# Tuning an antibody Fv against a family 59 glycosyl hydrolase

The target is a glycosyl hydrolase of family 59 from an uncultured bacterium, possibly a single domain of it.

Target sequence: MNEDFVVEATLECKRDLQGGVFAINLIDQEGRVSVAASTRSCKGEGIFAKGTHRIRFNIGNTLPYGSFHINIAVAEGYDLVLRQENVYNFGIKKDKEYNQVLMHPHIDVSVL

Starting Fv, numbered sequentially along each chain: VH: QVQLVQSGAELKKPGSSVKVSCKASGYTFAFSIMNWVKQAPGQGLEWIGRIDSQNGNTHYNQDFKDKATLTVDKSTNTAYMELSSLRSEDTAVYYCAREFLGFFADWGQGTLVTVSS VL: DIQMTQSPSTLSASVGDRVTITCKASENIYNNLSWYQQKPGKAPKLLIYGASSLHTGVPSRFSGSGSGTDFTLTISSLQPDDFATYYCGQDYSLSRTFGQGTKVEVK

Backbone model:
Amino acid sequence: MNEDFVVEATLECKRDLQGGVFAINLIDQEGRVSVAASTRSCKGEGIFAKGTHRIRFNIGNTLPYGSFHINIAVAEGYDLVLRQENVYNFGIKKDKEYNQVLMHPHIDVSVL
Amino acid sequence: QVQLVQSGAELKKPGSSVKVSCKASGYTFAFSIMNWVKQAPGQGLEWIGRIDSQNGNTHYNQDFKDKATLTVDKSTNTAYMELSSLRSEDTAVYYCAREFLGFFADWGQGTLVTVSS
Amino acid sequence: DIQMTQSPSTLSASVGDRVTITCKASENIYNNLSWYQQKPGKAPKLLIYGASSLHTGVPSRFSGSGSGTDFTLTISSLQPDDFATYYCGQDYSLSRTFGQGTKVEVK
Repeated sequence: MNEDFVVEATLECKRDLQGGVFAINLIDQEGRVSVAASTRSCKGEGIFAKGTHRIRFNIGNTLPYGSFHINIAVAEGYDLVLRQENVYNFGIKKDKEYNQVLMHPHIDVSVL
Repeated sequence: QVQLVQSGAELKKPGSSVKVSCKASGYTFAFSIMNWVKQAPGQGLEWIGRIDSQNGNTHYNQDFKDKATLTVDKSTNTAYMELSSLRSEDTAVYYCAREFLGFFADWGQGTLVTVSS
Repeated sequence: DIQMTQSPSTLSASVGDRVTITCKASENIYNNLSWYQQKPGKAPKLLIYGASSLHTGVPSRFSGSGSGTDFTLTISSLQPDDFATYYCGQDYSLSRTFGQGTKVEVK
């Protein structure tokens, strides 16, 4: 009985982002990308209008044990408008099969 | 629309050096990472290294750390790769590639560097 | 470094054929896998990222699947424009590596 690892973010947009994408990478100690996840906002319906957005990534429970950090990016289509590394750090303990560290990382991001 | 326009073909003698340019447009160069890739005649793709335009930080393929030097000029939105001590095995097409969220979304047209006696 | 092994190295096919190309990573790379198409004298062109996500402008006859170590690129009905060399590339490690390529040529 394991609970999913979830990353939450609050994205404040100071303007409408056309074709906006919010992305996260979970990076291990060796700089490898254990998770790459992004919003599926490319439908073009003003998904990141000016204002505040709550974004939730359900990563599941497949992360290996070890230390990780989170990198984030925000884009309009294929043009980055923000990229920040190491905005959160966490670990997954390898000796606790049934004891999930229920991690609800919360990241606050503002885009001008 | 993203464009990566590379400098023209070069014919060089062994022992010399060459500097290949990659002029970028259509995206925010300063937030981006530029990668360089080698393709020897009739061969596959080999990653050389990357440079982060935000801070100038580089990472190199171990095989190229003494061969290639990557730089950027943010005032002209141009990435550069210099190859030193050229040898015949350096003959190849060299590509710049814009990294977007980890994958190489856009590629320059390639620069043929030929090294011959 | 993570080794990427493509199969087959060369594939002869006719227009309308279903084409399948495989890529195997030497270790778990999760879904950090991209597919590129290259025609003679041209730069590579991104087809698929994240193992299965179609890049903008790529025809829907292209699809990608797999995770972990085993990945597949499928062309559901080969078109004349699809005769090219295909490369997989892993985006998992900073030290990027590519498969050796699969040439799809006219039967």

Every structure and every effect on binding described here is a computed prediction, not a measurement.

## Light L94V

Light L94, in CDR-L3, only grazes G31 in a target loop. Shortening it to valine leaves predicted affinity about the same. Valine brushes the same glycine, which has no side chain for either residue to grip. The starting design remains the best so far.

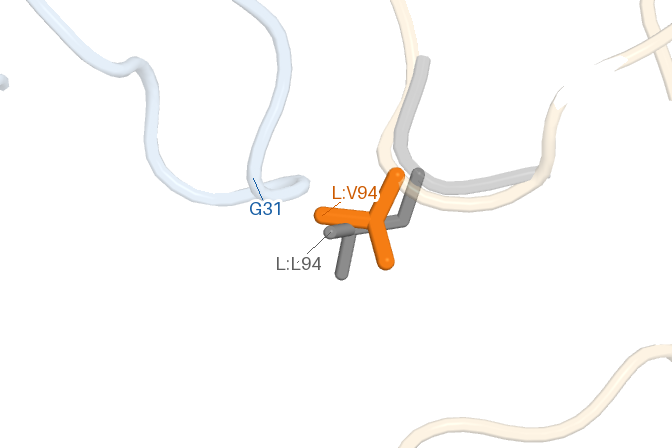
Light L94V beside target G31, with the old side chain in gray, the new one in orange and the target in blue. Throughout, dashed lines are the polar contacts of just the one model drawn; the description keeps to bonds found in a majority of the models.

## Heavy L101Y

In CDR-H3, heavy L101 rests against A23 on a target strand. With tyrosine here, predicted affinity falls sharply, and the complex has no reliable pose. A spot that fits leucine against a small alanine may lack room for a long, rigid ring. Leucine stays.

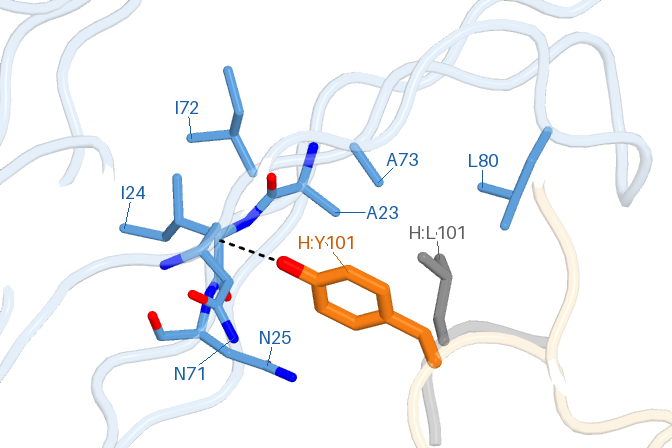
Heavy L101Y with target A23, A73, L80 and nearby residues.

## Heavy F100W

The ring of heavy F100, also in CDR-H3, lies against target A75, Y78 and L80. Enlarging it to tryptophan makes the modelled interaction weaker. W100 keeps those partners and adds a hydrogen bond to the backbone of target Y78, while heavy F31 reaches target L82. The contacts do not explain the loss, though the larger ring may fit less comfortably. The mutation is dropped.

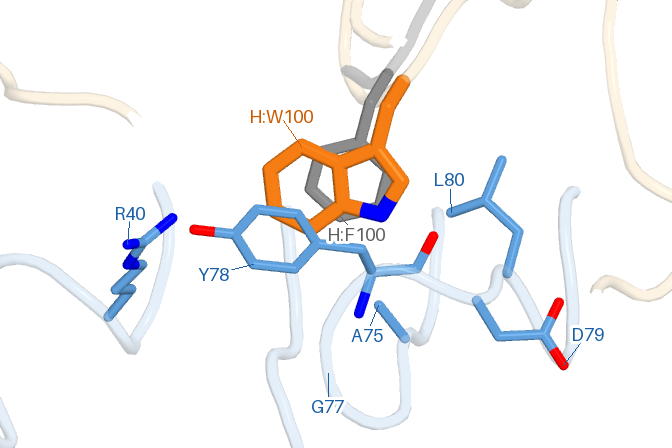
Heavy F100W among target A75, Y78, L80 and their neighbors.

## Light N32Q

Light N32, in CDR-L1, touches target V33 and hydrogen-bonds to its backbone. Predicted affinity holds steady with glutamine, a longer amide. Q32 loses the bond and merely skims target V33, V35 and A36, while light L94 settles against target G31. Either the bond is worth little or the new contact offsets it. Asparagine is retained.

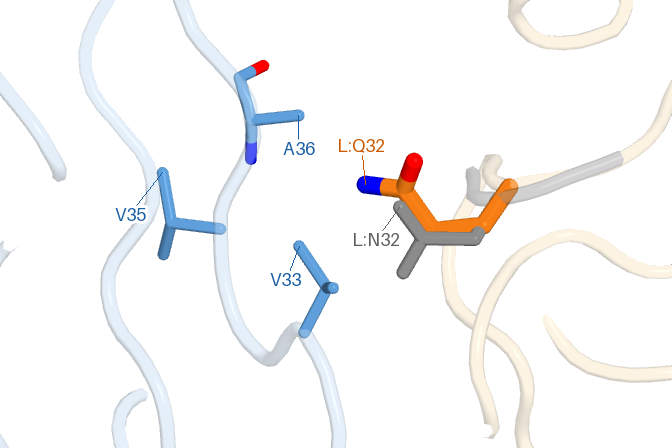
Light N32Q near target V33, V35 and A36.

## Heavy F100L

This design puts leucine in place of the ring that covers target A75, Y78 and L80. Predicted affinity falls. L100 still meets target Y78 and L80 but no longer reaches A75, and heavy F31 again picks up target L82. Since tryptophan also loses ground, the patch probably rewards phenylalanine's particular size and shape. F100 stays.

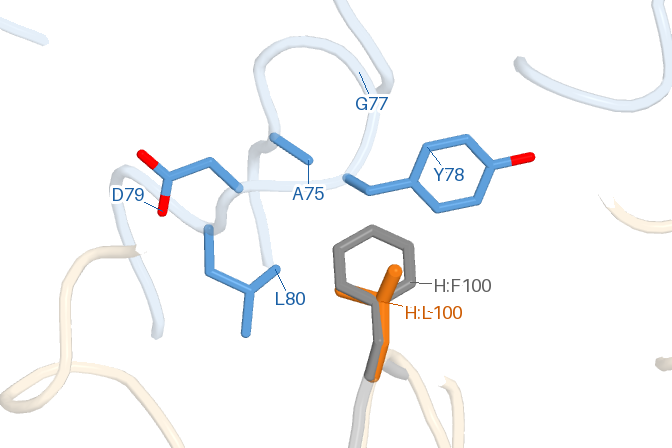
Heavy F100L with target A75, Y78, L80 and adjacent residues.

## Light H55N

Light H55, in CDR-L2, leans on target Y78 and hydrogen-bonds to it. After mutation to asparagine, the modelled interaction is about as strong as before, although N55 hardly reaches the tyrosine. Heavy R98, heavy F100 and light T56 also engage that target residue, which may make the histidine dispensable. The mutation is not kept.

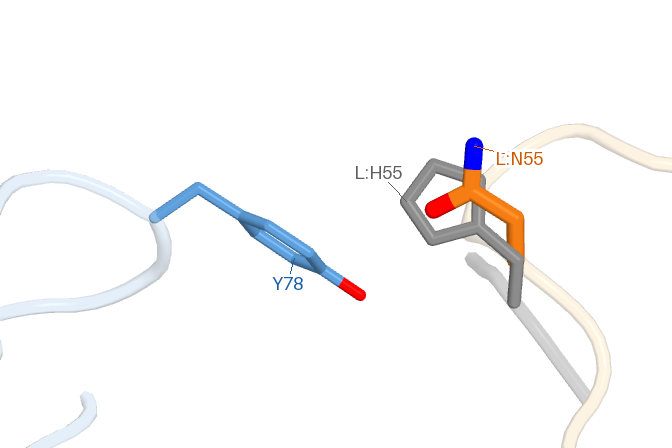
Light H55N next to target Y78.

## Heavy L101R

Arginine replaces the leucine that sits on target A23. The modelled interaction gets much weaker, and no dependable pose emerges. Burying a charge against a nonpolar surface is costly, and arginine, like tyrosine, is longer than leucine. Both results suggest a need for a compact hydrophobic side chain, so L101 remains.

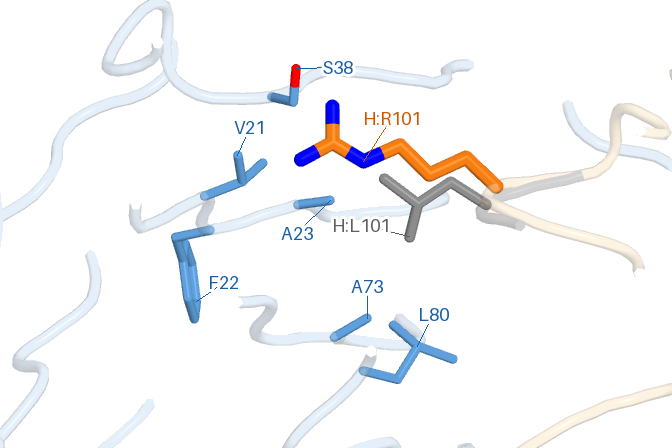
Heavy L101R laid onto the earlier design's pose, near target V21, F22, A23, A73 and L80.

## Light Y92M

In CDR-L3, light Y92 lies against target R32 and V33 and forms a backbone-to-backbone hydrogen bond with V33. Methionine makes no real difference to predicted affinity. It preserves all these contacts, so the ring seems unnecessary. Elsewhere, heavy F31 meets target L82 and heavy Q54 bonds to the backbone of target R83, but heavy R50 comes close to that arginine's like charge. The starting design is still the best so far.

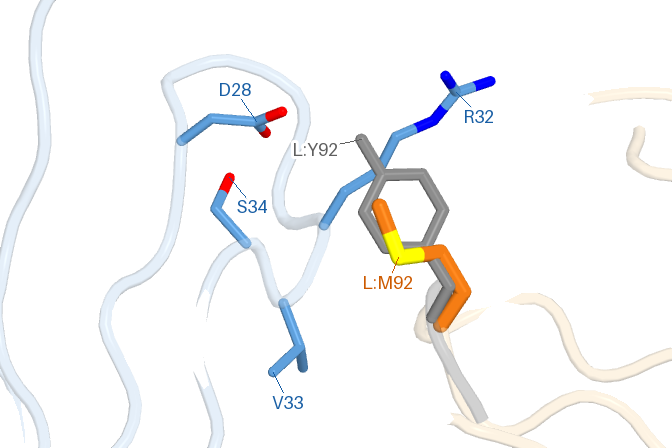
Light Y92M with target D28, R32, V33 and S34.

## Light Y92S

Here the tyrosine lying on target R32 and V33 shrinks to serine. Predicted affinity is again essentially unchanged. S92 gives up the packing, keeps the backbone bond and adds a side-chain hydrogen bond to the backbone of target V33. This position probably works mainly through its main chain, which all three residues share. Tyrosine is left in place.

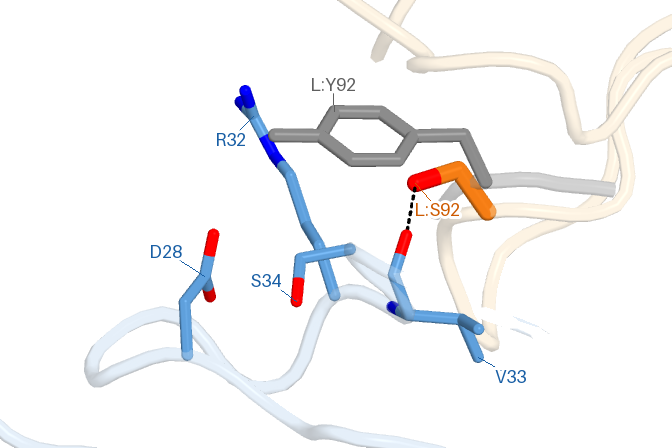
Light Y92S with target D28, R32, V33 and S34.

## Heavy S32Y

Heavy S32, in CDR-H1, makes only glancing contact with target R83. Tyrosine sends predicted affinity steeply down and leaves the pose uncertain. There are no trustworthy contacts to interpret, but its long ring and hydroxyl may overrun the space beside the target strand. The mutation is discarded.

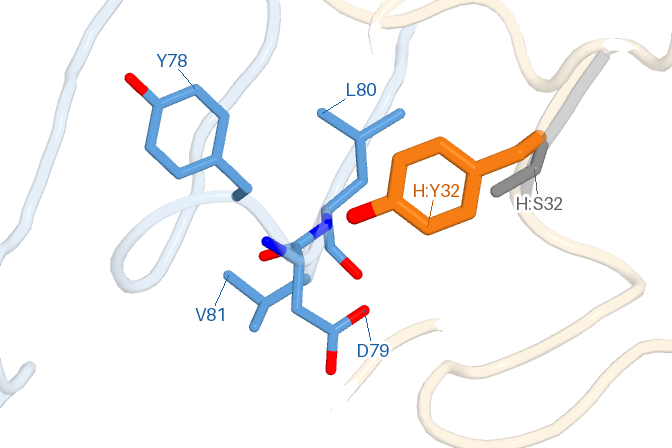
Heavy S32Y laid onto the earlier design's pose, beside target Y78, D79, L80 and V81.

## Heavy F100I

Isoleucine takes over from the phenylalanine that spans target A75, Y78 and L80. The modelled interaction becomes far weaker, with no convincing pose. Like leucine, isoleucine lacks a flat ring, and its branch next to the backbone may fit even less well. Phenylalanine, which outperforms all three replacements, stays.

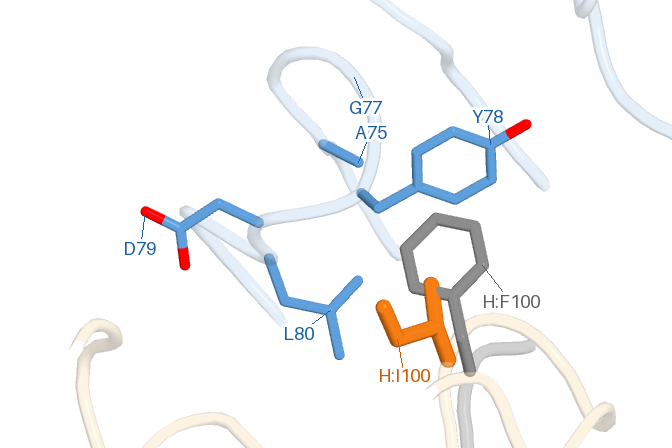
Heavy F100I among target A75, Y78, L80 and their neighbors.

## Light E27T

Light E27, in CDR-L1, forms a salt bridge with target R32. With neutral threonine, predicted affinity stays level. T27 has no lasting contact with the target, while heavy Q54 gains a hydrogen bond to the backbone of target R83. The bridge may add little because water competes for both charges, or the new bond may compensate. E27 is kept.

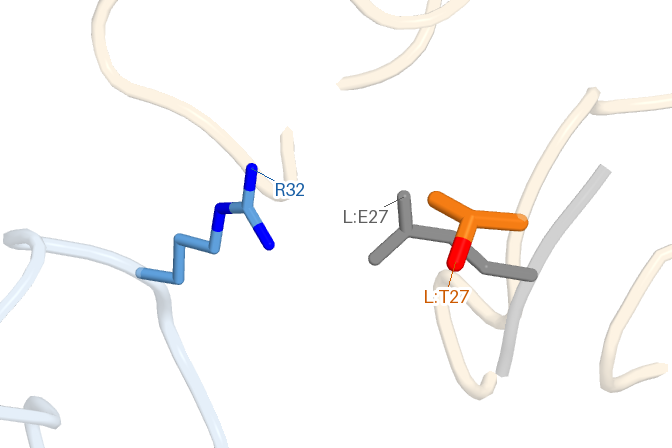
Light E27T and target R32.

## Heavy D52Y

In CDR-H2, heavy D52 makes a salt bridge with target R83 while sitting near the like charge of target E85. Predicted affinity falls a long way with tyrosine, and the Fv cannot be placed with confidence. Any relief from repulsion is probably outweighed by the lost bridge, the added bulk or both. Aspartate remains.

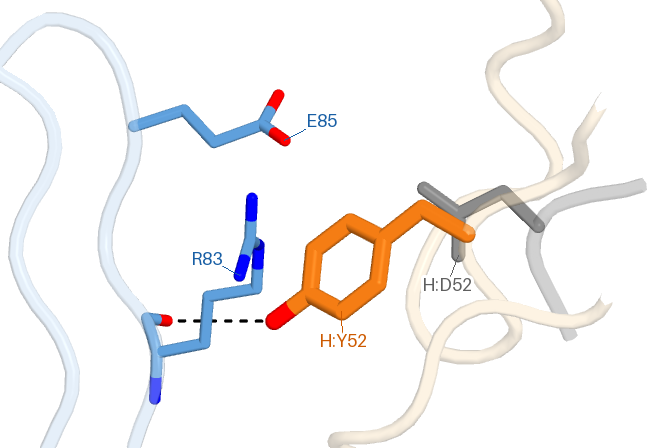
Heavy D52Y with target R83 and E85.

## Light L94S

Small, polar serine replaces the leucine that brushes target G31. The modelled interaction is neither stronger nor weaker. S94 grazes the glycine just as leucine and valine do, suggesting that this side chain contributes little. The starting design continues as the best so far.

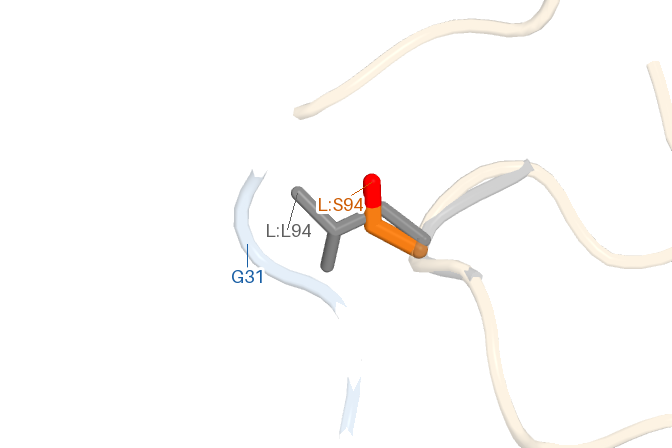
Light L94S beside target G31.

## Heavy S32H

This design swaps the serine that just reaches target R83 for histidine. Predicted affinity rises. H32 nestles against target D79 and L80 and hydrogen-bonds to the backbone of L80, while heavy F100 also gains contact with target D79. Histidine's ring is smaller than tyrosine's and carries nitrogens that can form hydrogen bonds, so it plausibly fills the gap without overcrowding it. This becomes the best design so far.

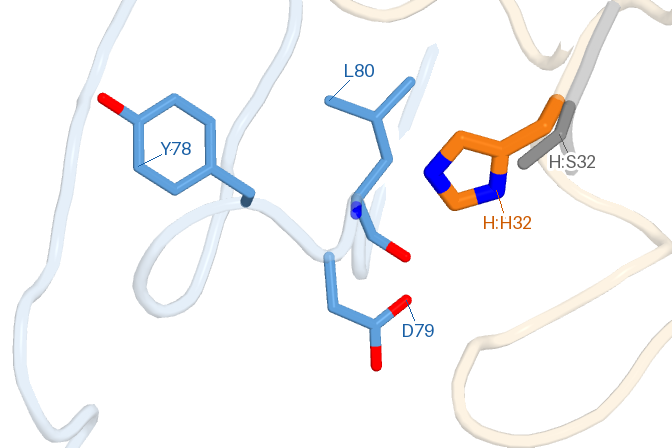
Heavy S32H with target Y78, D79 and L80.

## Heavy F31L

Next door to heavy H32, heavy F31 lies on target L80 and V81, and its backbone hydrogen-bonds to target R83. With leucine, the modelled interaction gets stronger. L31 makes the same contacts, so they do not account for the gain, though a smaller hydrophobic side chain may sit more easily against the strand. The best design so far now carries both S32H and F31L.

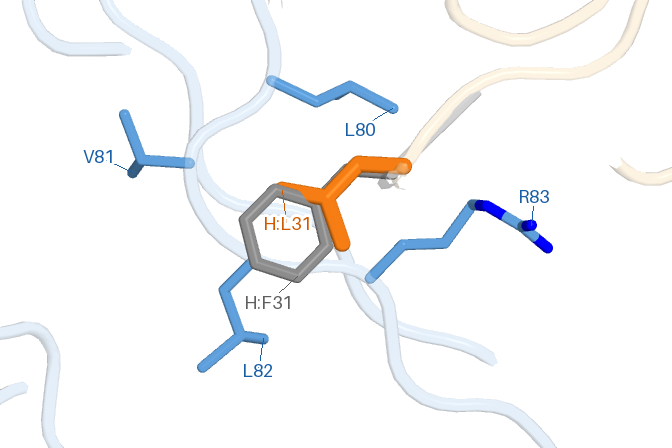
Heavy F31L along target L80, V81, L82 and R83.

## Heavy I33Y

Heavy I33, in CDR-H1, presses against target R83. Adding a tyrosine mutation here leaves predicted affinity comparable to that of the best design so far. Y33 keeps the contact and hydrogen-bonds to target E85. Heavy T28 also gains a bond to the backbone of target L80, and heavy Q54 one to target R83. These bonds may only replace ones made with water, so isoleucine stays.

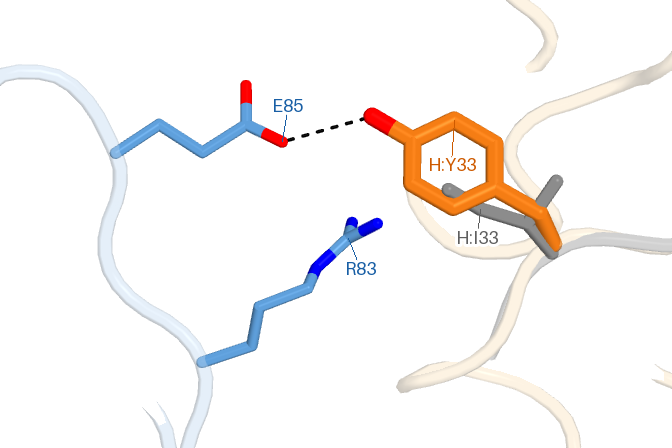
Heavy I33Y with target R83 and E85.

## The resulting design

The best design overall carries heavy S32H and F31L. Its predicted affinity is far above that of the start, and its modelled interface is moderately confident.

Final sequence: VH: QVQLVQSGAELKKPGSSVKVSCKASGYTFALHIMNWVKQAPGQGLEWIGRIDSQNGNTHYNQDFKDKATLTVDKSTNTAYMELSSLRSEDTAVYYCAREFLGFFADWGQGTLVTVSS VL: DIQMTQSPSTLSASVGDRVTITCKASENIYNNLSWYQQKPGKAPKLLIYGASSLHTGVPSRFSGSGSGTDFTLTISSLQPDDFATYYCGQDYSLSRTFGQGTKVEVK

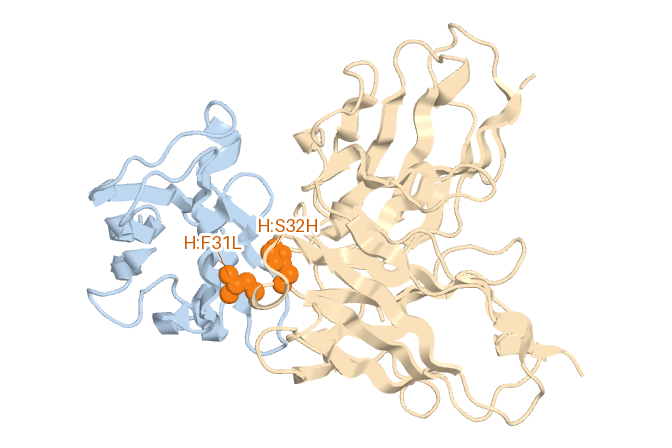
The whole final complex, with the target in pale blue, the Fv in pale orange and the side chains that differ from the start as orange spheres.

## What the predictions favor

The predictions favor a heavy chain fitted closely to the target stretch from Y78 to R83 and to the alanines A23 and A75. In CDR-H1, that means leucine at heavy 31 against target L80 and V81, and histidine at heavy 32 bonding to the backbone of target L80. In CDR-H3, it means phenylalanine at heavy 100 and compact, hydrophobic leucine at heavy 101. Aspartate is favored over tyrosine at heavy 52, opposite target R83, whereas heavy 33 accepts isoleucine or tyrosine. Heavy T28 and R98 hydrogen-bond to target D79 and Y78, respectively, but their importance is untested.

The light chain is more forgiving. Single mutations at light 27, 32, 55, 92 and 94 leave predicted affinity about the same, and every residue tried at light 92 keeps the backbone bond to target V33.

The changes to avoid are tyrosine at heavy 32, 52 or 101, arginine at heavy 101, and tryptophan, leucine or especially isoleucine at heavy 100. In these models, a well-fitting side chain appears to matter more than extra bulk or extra hydrogen bonds.